Side-chain substitutions at a modelled antibody interface with a DUF3006 protein

The target was a DUF3006 domain-containing protein from Bacillota, possibly a single domain of it: MKTVSIDRFEGKYAVCEDKDGGLFGIESAELPEGAKEGTVLQIDDTEGILQIDQQETDRRRKQNARLQNDVFSR

The starting binder was an antibody Fv: VH: EVQLVQSGAEVKKPGSSVKVSCKASGGTFSEDTFSWVRQAPGQGLEWMGVINLLFGLLNYAQKFQGRVTITADESTSTAYMELSSLRSEDTAVYYCARGLDGRLDLLYWGQGTLVTVSS VL: NFMLTQPHSVSESPGKTVTISCTRSSGDILQISVQWYQQRPGSAPTTVIYENNKRPSGVPDRFSGSIDSSSNSASLTISGLKTEDEADYYCQSYRTYLLVVVFGGGTKLTVL

Backbone model:
């Protein structure tokens, strides 16, 4: 299992980032329904299945909102 | 407009290696994928591996891992496949196939290269 | 990874319509892009359908592709069969993020 996040969309691709900061593309048509910028995906290498990790997606969104508030408060 | 022209037929002895070339014309070589697919006499299509030039990535089918090497030369717009430790069951027609924009939909095919491995 | 399963052979008369199926073993057919290739004896494969239902330039519109989620399969339909359509037909798909290509086993079409 490999965890990646969608950074942005370019053309037919979602540009994704792995935990080491490496960038690669997943064709948008291969994405599960509901995937958008900031969505965290789990990749099952053995079955070729992509799934949204909604729990980690929500956790990172809350963390990002907290960091943005800290910058603006300071 | 897009064309793939492969090197000519080869006769090889068991234990040797073969390197097949695939010269591409048209399109943007550096944005595309090149897959190698073989077909033994009377058999179906067997995928061997791919080089994805858009993302700079390689992958080989597990059956060929350790024996196949896929490379590309952007200056000549040529993809290569080298298969080592040849056996008689490697006798097949070897095709290169091209996908556009990093996709693996094998839209364009070379004419095929017959490799015969005989003792 | 998943497999693509095709019938070994199909046959039909000139002028009629034939459908060749391609069933995905695991995962959802809607999450892959299906291609179809025609291979006449002694020749390289050529693309007749890509992206499920699109035809390359020069492929007649009597070749069509479709997807059926209820059977988890893709289909190639050839109407107005001609004797020149006698060939082997392969379905194919892929996963870009795994750099994997998957072929069906091929279907021999006989036009009687």
């Amino acid at each position: 299992m490999k965890t990646v996040s969608i950074d942005r969309f370019e053309g037919k691709y979602a540009v994704c980032e792995d935990k080491d900061g490496g960038l690669f593309g997943i064709e948008s048509a291969e994405l599960p329904e509901g995937a958008k910028e900031g969505t965290v995906l789990q990749i099952d290498d053995t079955e070729g299945i992509l799934q949204i990790d909604q729990q980690e997606t929500d956790r990172r969104r809350k963390q990002n909102a907290r960091l943005q508030n800290d910058v603006f408060s300071r | 407009e897009v064309q793939l022209v492969q090197s000519g037929a080869e006769v090889k002895k068991p234990g040797s290696s073969v390197k097949v070339s695939c010269k591409a014309s048209g399109g943007t070589f550096s944005e595309d994928t090149f897959s190698w697919v073989r077909q033994a006499p009377g058999q179906g299509l067997e995928w061997m591996g791919v080089i994805n030039l858009l993302f700079g990535l390689l992958n080989y089918a597990q059956k060929f891992q350790g024996r196949v090497t896929i490379t590309a030369d952007e200056s000549t717009s040529t993809a290569y496949m080298e298969l080592s430790s040849l056996r008689s069951e490697d006798t097949a027609v070897y095709y290169c196939a091209r996908g556009l924009d990093g996709r693996l939909d094998l839209l364009y095919w070379g004419q095929g290269t017959l490799v015969t491995v005989s003792s | 990874n998943f497999m693509l399963t095709q019938p070994h052979s199909v046959s039909e008369s000139p002028g009629k319509t034939v459908t060749i199926s391609c069933t995905r073993s695991s995962g959802d057919i809607l999450q892959i892009s299906v291609q179809w290739y025609q291979q006449r004896p002694g020749s390289a494969p050529t693309t007749v359908i890509y992206e499920n239902n699109k035809r390359p330039s020069g492929v007649p519109d009597r070749f069509s592709g479709s997807i059926d989620s209820s059977s988890n399969s893709a289909s190639l339909t050839i109407s107005g069969l001609k004797t020149e359509d006698e060939a082997d037909y392969y379905c194919q798909s892929y996963r870009t993020y795994l750099l994997v290509v998957v072929f069906g086993g091929g279907t021999k079409l006989t036009v009687l």

The site comprised strand residues Tyr13, Leu23 to Glu27, Ile43 and Gly48 to Leu50, helical Ala29 and Glu30, and loop residues Lys12, Leu31 and Asp45. Binder residues are marked VH or VL and numbered sequentially along each chain; unmarked residues belong to the target. All structures and outcomes were computed, and none was tested experimentally. Each round modified the best design so far, called the baseline.

1. VH Gly102 to Ala and VH Arg103 to Lys were combined in CDR-H3 of the starting design, which had no reliable placement on the target. The pair was predicted to be harmful and was dropped. Placement remained uncertain, so no contacts could explain the result.

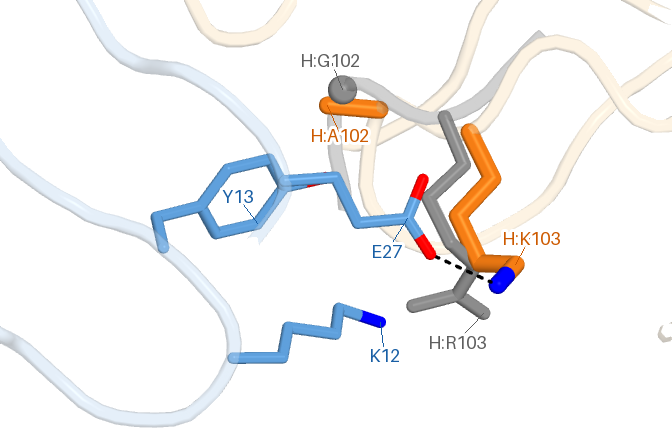
VH Gly102 to Ala and VH Arg103 to Lys near Lys12, Tyr13 and Glu27, with old side chains gray, new ones orange and target residues blue. Only one of the repeated predictions is pictured each time, with dashes for its possible hydrogen bonds; the text follows the consensus of the predictions, so the two can differ.

2. VL Tyr97 to Phe removed a hydroxyl from a CDR-L3 residue whose contacts were undefined. The modelled interaction became far stronger, and this variant became the baseline. The complex now had a well-defined arrangement, with the ring against Ile26, Ile43, Gly48, Ile49 and Leu50. This largely nonpolar patch probably disfavored a buried hydroxyl.

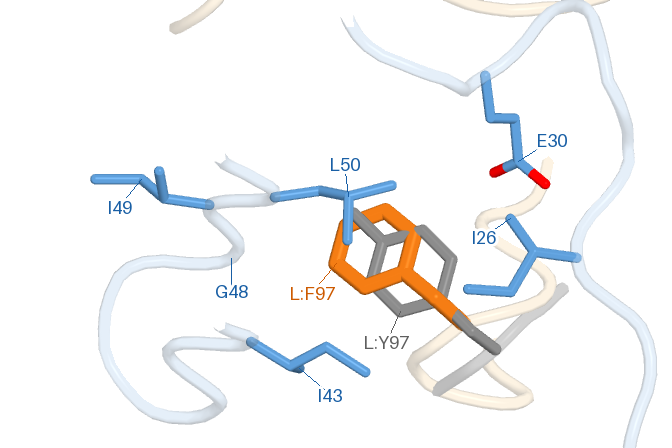
VL Tyr97 to Phe among Ile26, Glu30, Ile43, Gly48, Ile49 and Leu50.

3. VH Asp101 to Met replaced a CDR-H3 residue whose backbone hydrogen-bonded to Tyr13. The substitution was predicted to be harmless but offered no gain, so the baseline stood. Methionine only grazed Tyr13, and VH Phe55 lost its packing there, suggesting that neither original contact was essential.

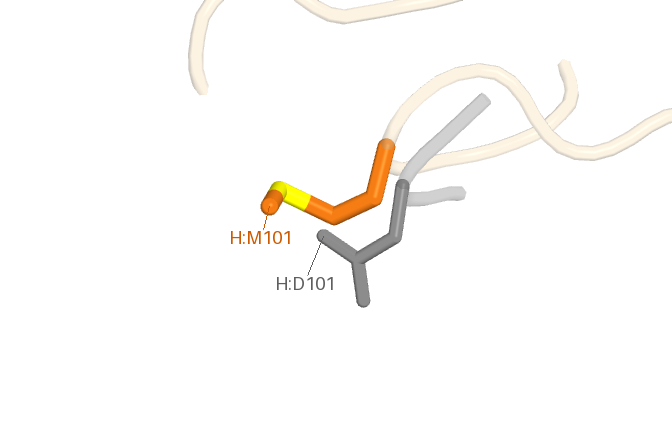
VH Asp101 to Met, with no target residue near enough to draw.

4. VH Leu57 to Thr in CDR-H2 accompanied VL Gln31 to Lys in CDR-L1; the old residues lightly touched Phe24 and Glu30, respectively. The variant was expected to be a stronger binder and was carried forward. Threonine remained peripheral, while lysine hydrogen-bonded to the Leu31 backbone. VL Arg95 traded its Glu30 salt bridge for a bond to the Gly48 backbone, and the VL Phe97 backbone bonded to Glu30. These hydrogen bonds may have helped, although neither substitution was isolated.

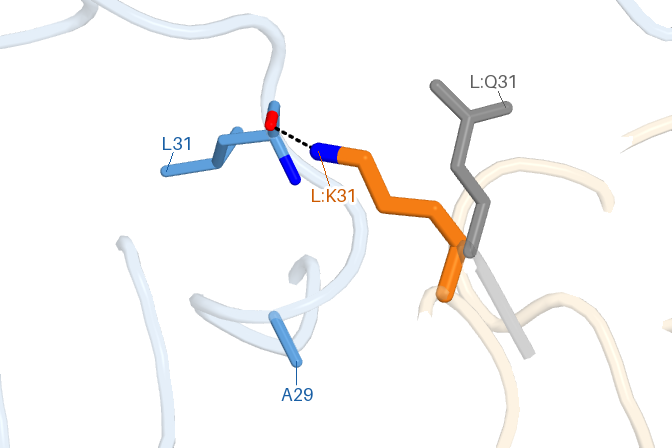
VL Gln31 to Lys beside Ala29 and Leu31.

5. VH Phe55 to Met was paired with VL Phe97 to Trp. The former ring, in CDR-H2, had rested on Tyr13, Phe24 and Gly25, and the latter on the nonpolar patch and Glu30. The modelled interaction became far weaker, and both were discarded. No dependable arrangement emerged; crowding by tryptophan, lost aromatic packing in VH, or both could have been responsible.

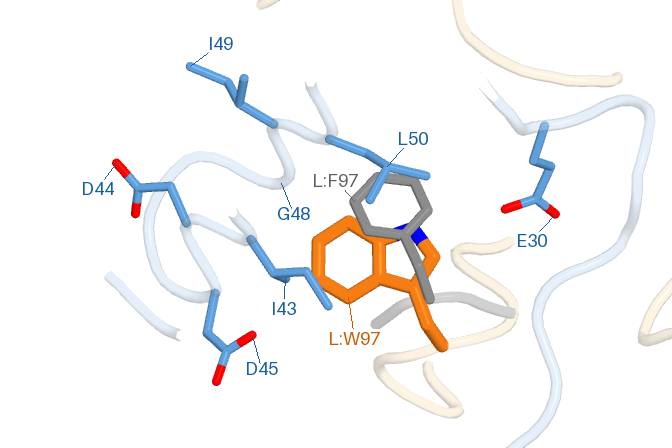
VL Phe97 to Trp with Glu30, Ile43, Asp45 and Gly48 to Leu50.

6. VL Thr96 to Asp and VL Leu98 to Phe altered CDR-L3, where threonine had packed and hydrogen-bonded with Glu27 and Glu30, and leucine had lain against Asp45. The pair was predicted to be very harmful and was not kept. The binder could no longer be placed reliably. Aspartate between two glutamates would plausibly be repelled, though the bulkier phenylalanine may have contributed.

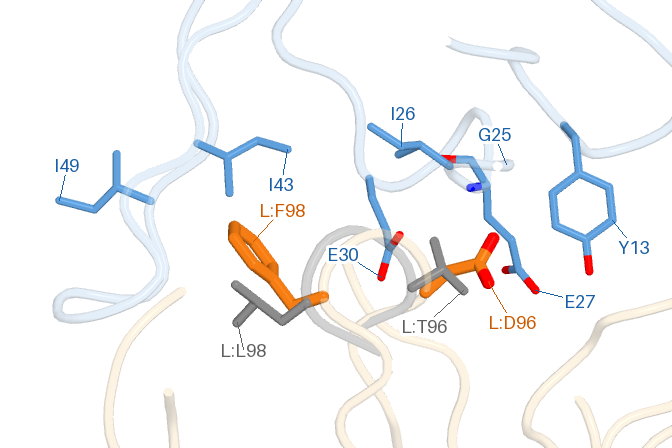
VL Thr96 to Asp and VL Leu98 to Phe, overlaid on the baseline pose near Ile26, Glu27, Glu30, Ile43 and Ile49.

7. VL Tyr94 to Arg replaced a CDR-L3 side chain that lay against Glu27 and hydrogen-bonded to it. The variant was expected to be a much weaker binder and was set aside. Its position on the target was uncertain, suggesting that a complementary charge could not replace the tyrosine's shape and bonding geometry.

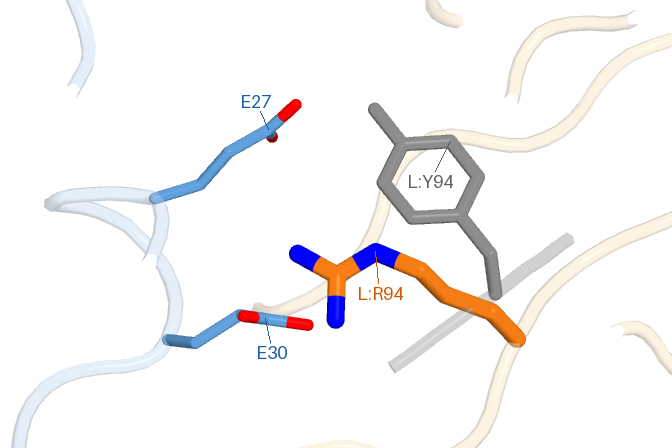
VL Tyr94 to Arg, overlaid on the baseline pose beside Glu27 and Glu30.

8. VL Phe97 to Leu exchanged the ring on the nonpolar patch for a smaller, branched group. The modelled interaction weakened, so phenylalanine stayed. Leucine kept the backbone bond to Glu30 and reached Ile43, Gly48 and Leu50, but no longer packed against Ile26, Glu30 or Ile49. Poorer coverage probably outweighed the restored salt bridge between VL Arg95 and Glu30.

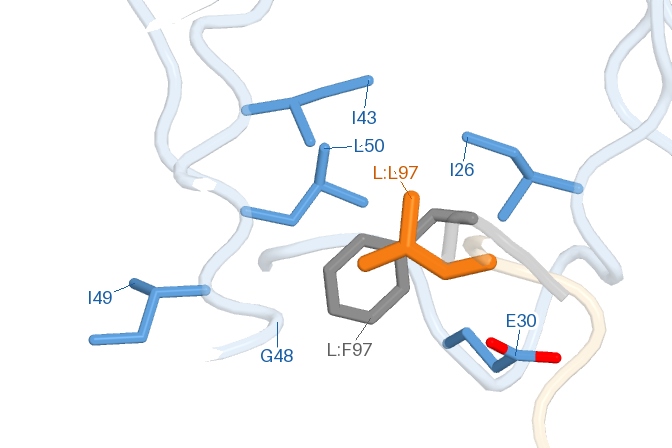
VL Phe97 to Leu among Ile26, Glu30, Ile43 and Gly48 to Leu50.

9. VL Phe97 to His offered the same patch a polar ring. It was predicted to be strongly harmful and was rejected. Histidine contacted Ile26, Ile43 and Leu50 and hydrogen-bonded to Glu30 and the Gly48 backbone, while VL Leu98 exchanged Asp45 for Gly48. The added bonds apparently did not repay the cost of burying polar atoms and losing Ile49.

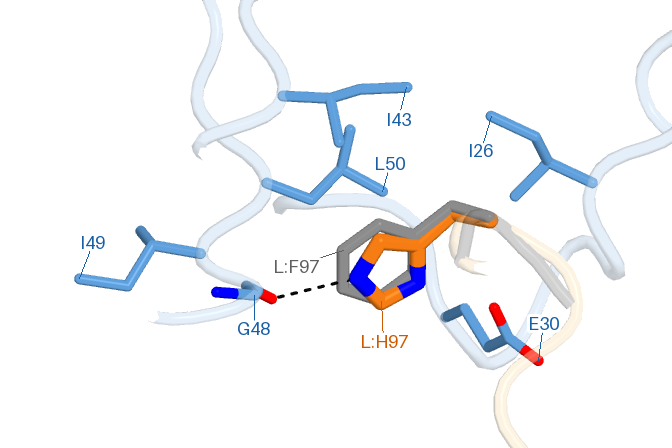
VL Phe97 to His among Ile26, Glu30, Ile43 and Gly48 to Leu50.

10. VL Phe97 to Met put a flexible nonpolar chain in place of that ring. The variant was expected to be a weaker binder, leaving the baseline unchanged. Methionine retained Ile26, Ile43, Ile49 and Leu50 but lost packing against Glu30 and Gly48, while VL Arg95 regained its salt bridge. A flat, rigid group seemed to fit better.

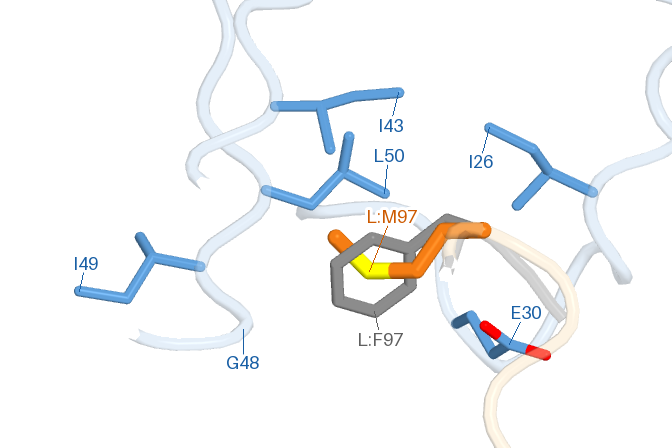
VL Phe97 to Met among Ile26, Glu30, Ile43 and Gly48 to Leu50.

11. VL Arg95 to Ser and VL Thr96 to Ser trimmed neighboring residues, the first bonded to the Gly48 backbone and the second to Glu27 and Glu30. The modelled interaction was essentially unchanged, and the baseline was retained. VL Ser95 merely brushed Glu30 and VL Phe97 lost its backbone bond, but VL Ser96 preserved the threonine's hydrogen bonds. Keeping the hydroxyl may have been sufficient.

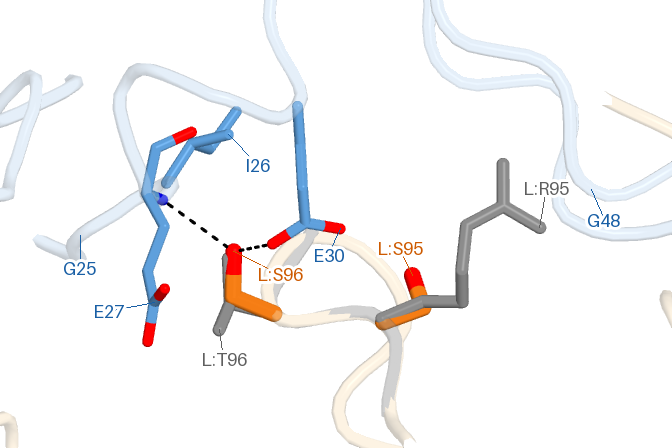
VL Arg95 to Ser and VL Thr96 to Ser near Gly25, Ile26, Glu27, Glu30 and Gly48.

12. VH Asp101 to Leu again changed the residue whose backbone bonded to Tyr13. It was predicted to be neutral and was not adopted. Like methionine, leucine made only glancing contact with Tyr13, implying that this side chain mattered little.

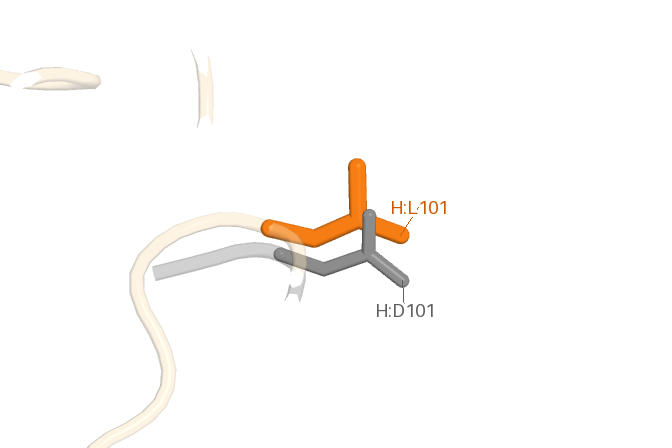
VH Asp101 to Leu, with no target residue within drawing distance.

13. VH Phe55 to Met, this time alone, removed the ring lying on Tyr13, Phe24 and Gly25. The modelled interaction grew weaker, and the ring was retained. Methionine reached only Phe24 and Gly25, and VL Phe97 lost its backbone bond to Glu30. A broad aromatic face probably suited this surface better, while the larger decline in round 5 pointed to an additional cost from tryptophan.

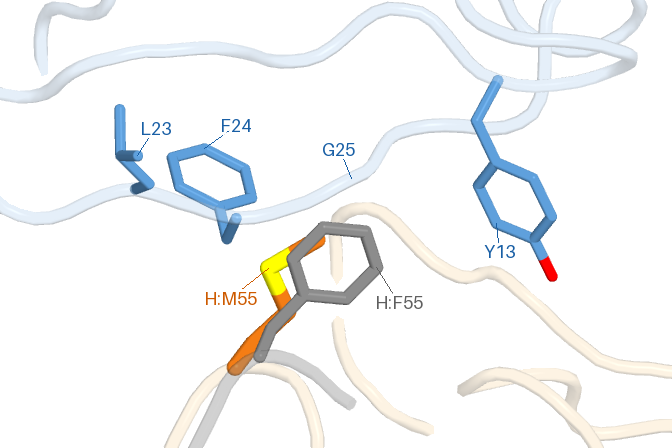
VH Phe55 to Met beside Tyr13, Leu23, Phe24 and Gly25.

14. VH Arg103 to Asn replaced a residue that sat near Lys12 and bonded to Tyr13 through its backbone. The substitution was predicted to be helpful and entered the baseline. Asparagine hydrogen-bonded to both residues, VL Lys54 was no longer close to Lys12, and VL Leu98 gained contact with Gly48. Relief of charge repulsion and the new bonds were likely reasons.

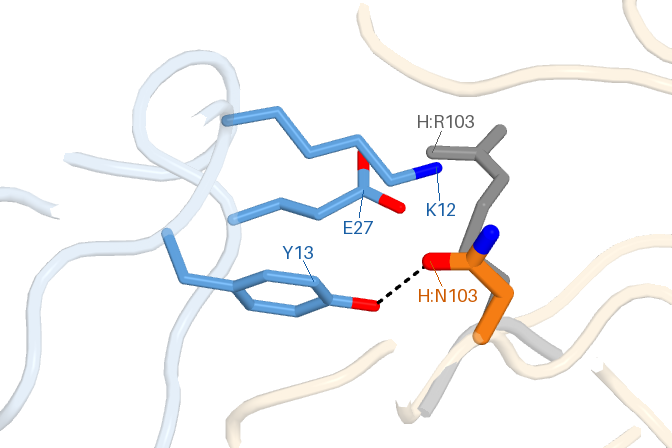
VH Arg103 to Asn near Lys12, Tyr13 and Glu27.

15. VH Gly102 to Phe and VH Asn103 to Tyr enlarged two residues bonded to Tyr13, the latter also to Lys12. The variant was expected to be a weaker binder and was dropped. Phenylalanine met Tyr13 and Gly25 to Glu27, tyrosine met Glu27, and VH Phe55 gained Val15 and Leu23. However, both positions lost their hydrogen bonds and VL Thr96 lost its Glu27 packing, which the added bulk apparently could not offset.

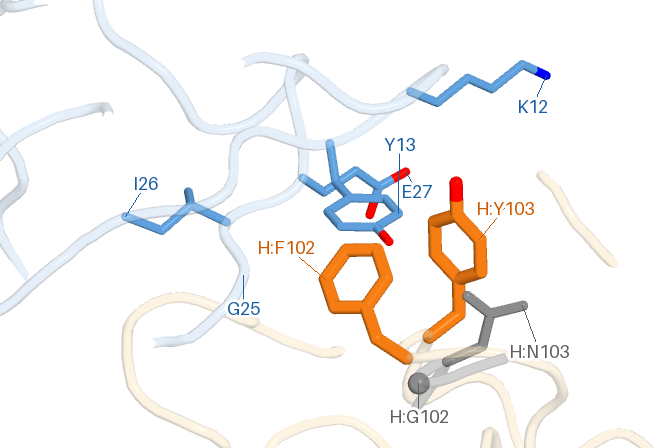
VH Gly102 to Phe and VH Asn103 to Tyr with Lys12, Tyr13, Gly25, Ile26 and Glu27.

16. VL Arg95 to Leu replaced the charged side chain bonded to the Gly48 backbone. The modelled interaction became stronger, and leucine was carried forward. It scarcely touched Glu30, while VL Phe97 lost packing against Glu30 and VL Leu98 against Gly48. These contacts did not explain the gain.

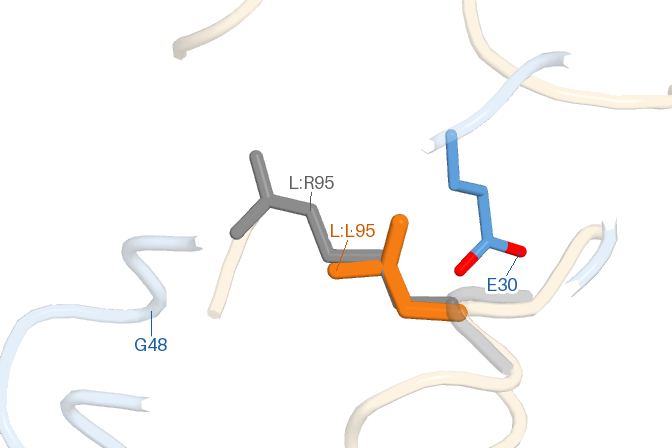
VL Arg95 to Leu near Glu30 and Gly48.

17. VL Lys31 to Ile and VL Leu95 to Asn changed one residue bonded to the target's Leu31 backbone and another skimming Glu30. Together they were predicted to be very harmful, and neither was kept. No reliable complex was obtained. Isoleucine's side chain could not donate the lysine's hydrogen bond, but its effect was inseparable from that of asparagine.

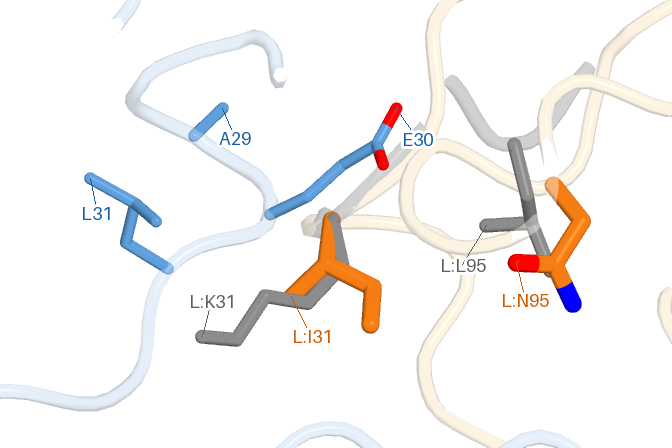
VL Lys31 to Ile and VL Leu95 to Asn, overlaid on the baseline pose near Ala29, Glu30 and Leu31.

The best design came from round 16: VH: EVQLVQSGAEVKKPGSSVKVSCKASGGTFSEDTFSWVRQAPGQGLEWMGVINLLFGTLNYAQKFQGRVTITADESTSTAYMELSSLRSEDTAVYYCARGLDGNLDLLYWGQGTLVTVSS VL: NFMLTQPHSVSESPGKTVTISCTRSSGDILKISVQWYQQRPGSAPTTVIYENNKRPSGVPDRFSGSIDSSSNSASLTISGLKTEDEADYYCQSYLTFLLVVVFGGGTKLTVL

It differed from the start by VH Thr57, VH Asn103, VL Lys31, VL Leu95 and VL Phe97. Its interface was confidently modelled, and it was expected to be a far stronger binder than the starting design.

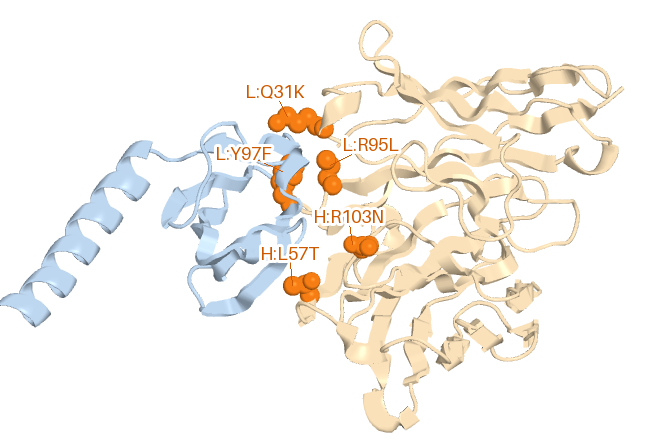
The final complex, with the target pale blue, the binder pale orange and side chains differing from the start as orange spheres.

Overall, the predictions favored an interface centered on CDR-L3. VL Phe97 covered the patch formed by Ile26, Ile43 and Gly48 to Leu50, flanked by VL Tyr94 on Glu27, a small hydroxyl-bearing residue at VL 96 between Glu27 and Glu30, and VL Leu98 on Asp45. Around this core, they favored an aromatic ring at VH 55 over Phe24 and Gly25, and VH Gly102 with neutral, polar VH Asn103 beside Tyr13 and Lys12, which also formed a salt bridge with VL Glu51. VL Lys31 supplied a hydrogen bond to the target backbone, although it was never varied alone. Leucine was preferred to arginine at VL 95 for unclear reasons, and VH 101 was tolerant.

The predictions disfavored polar, oversized or nonaromatic side chains at VL 97, arginine at VL 94 and positive charge at VH 103. On the less direct evidence of paired substitutions, they also argued against an acid at VL 96 and bulky rings at VH 102 and 103.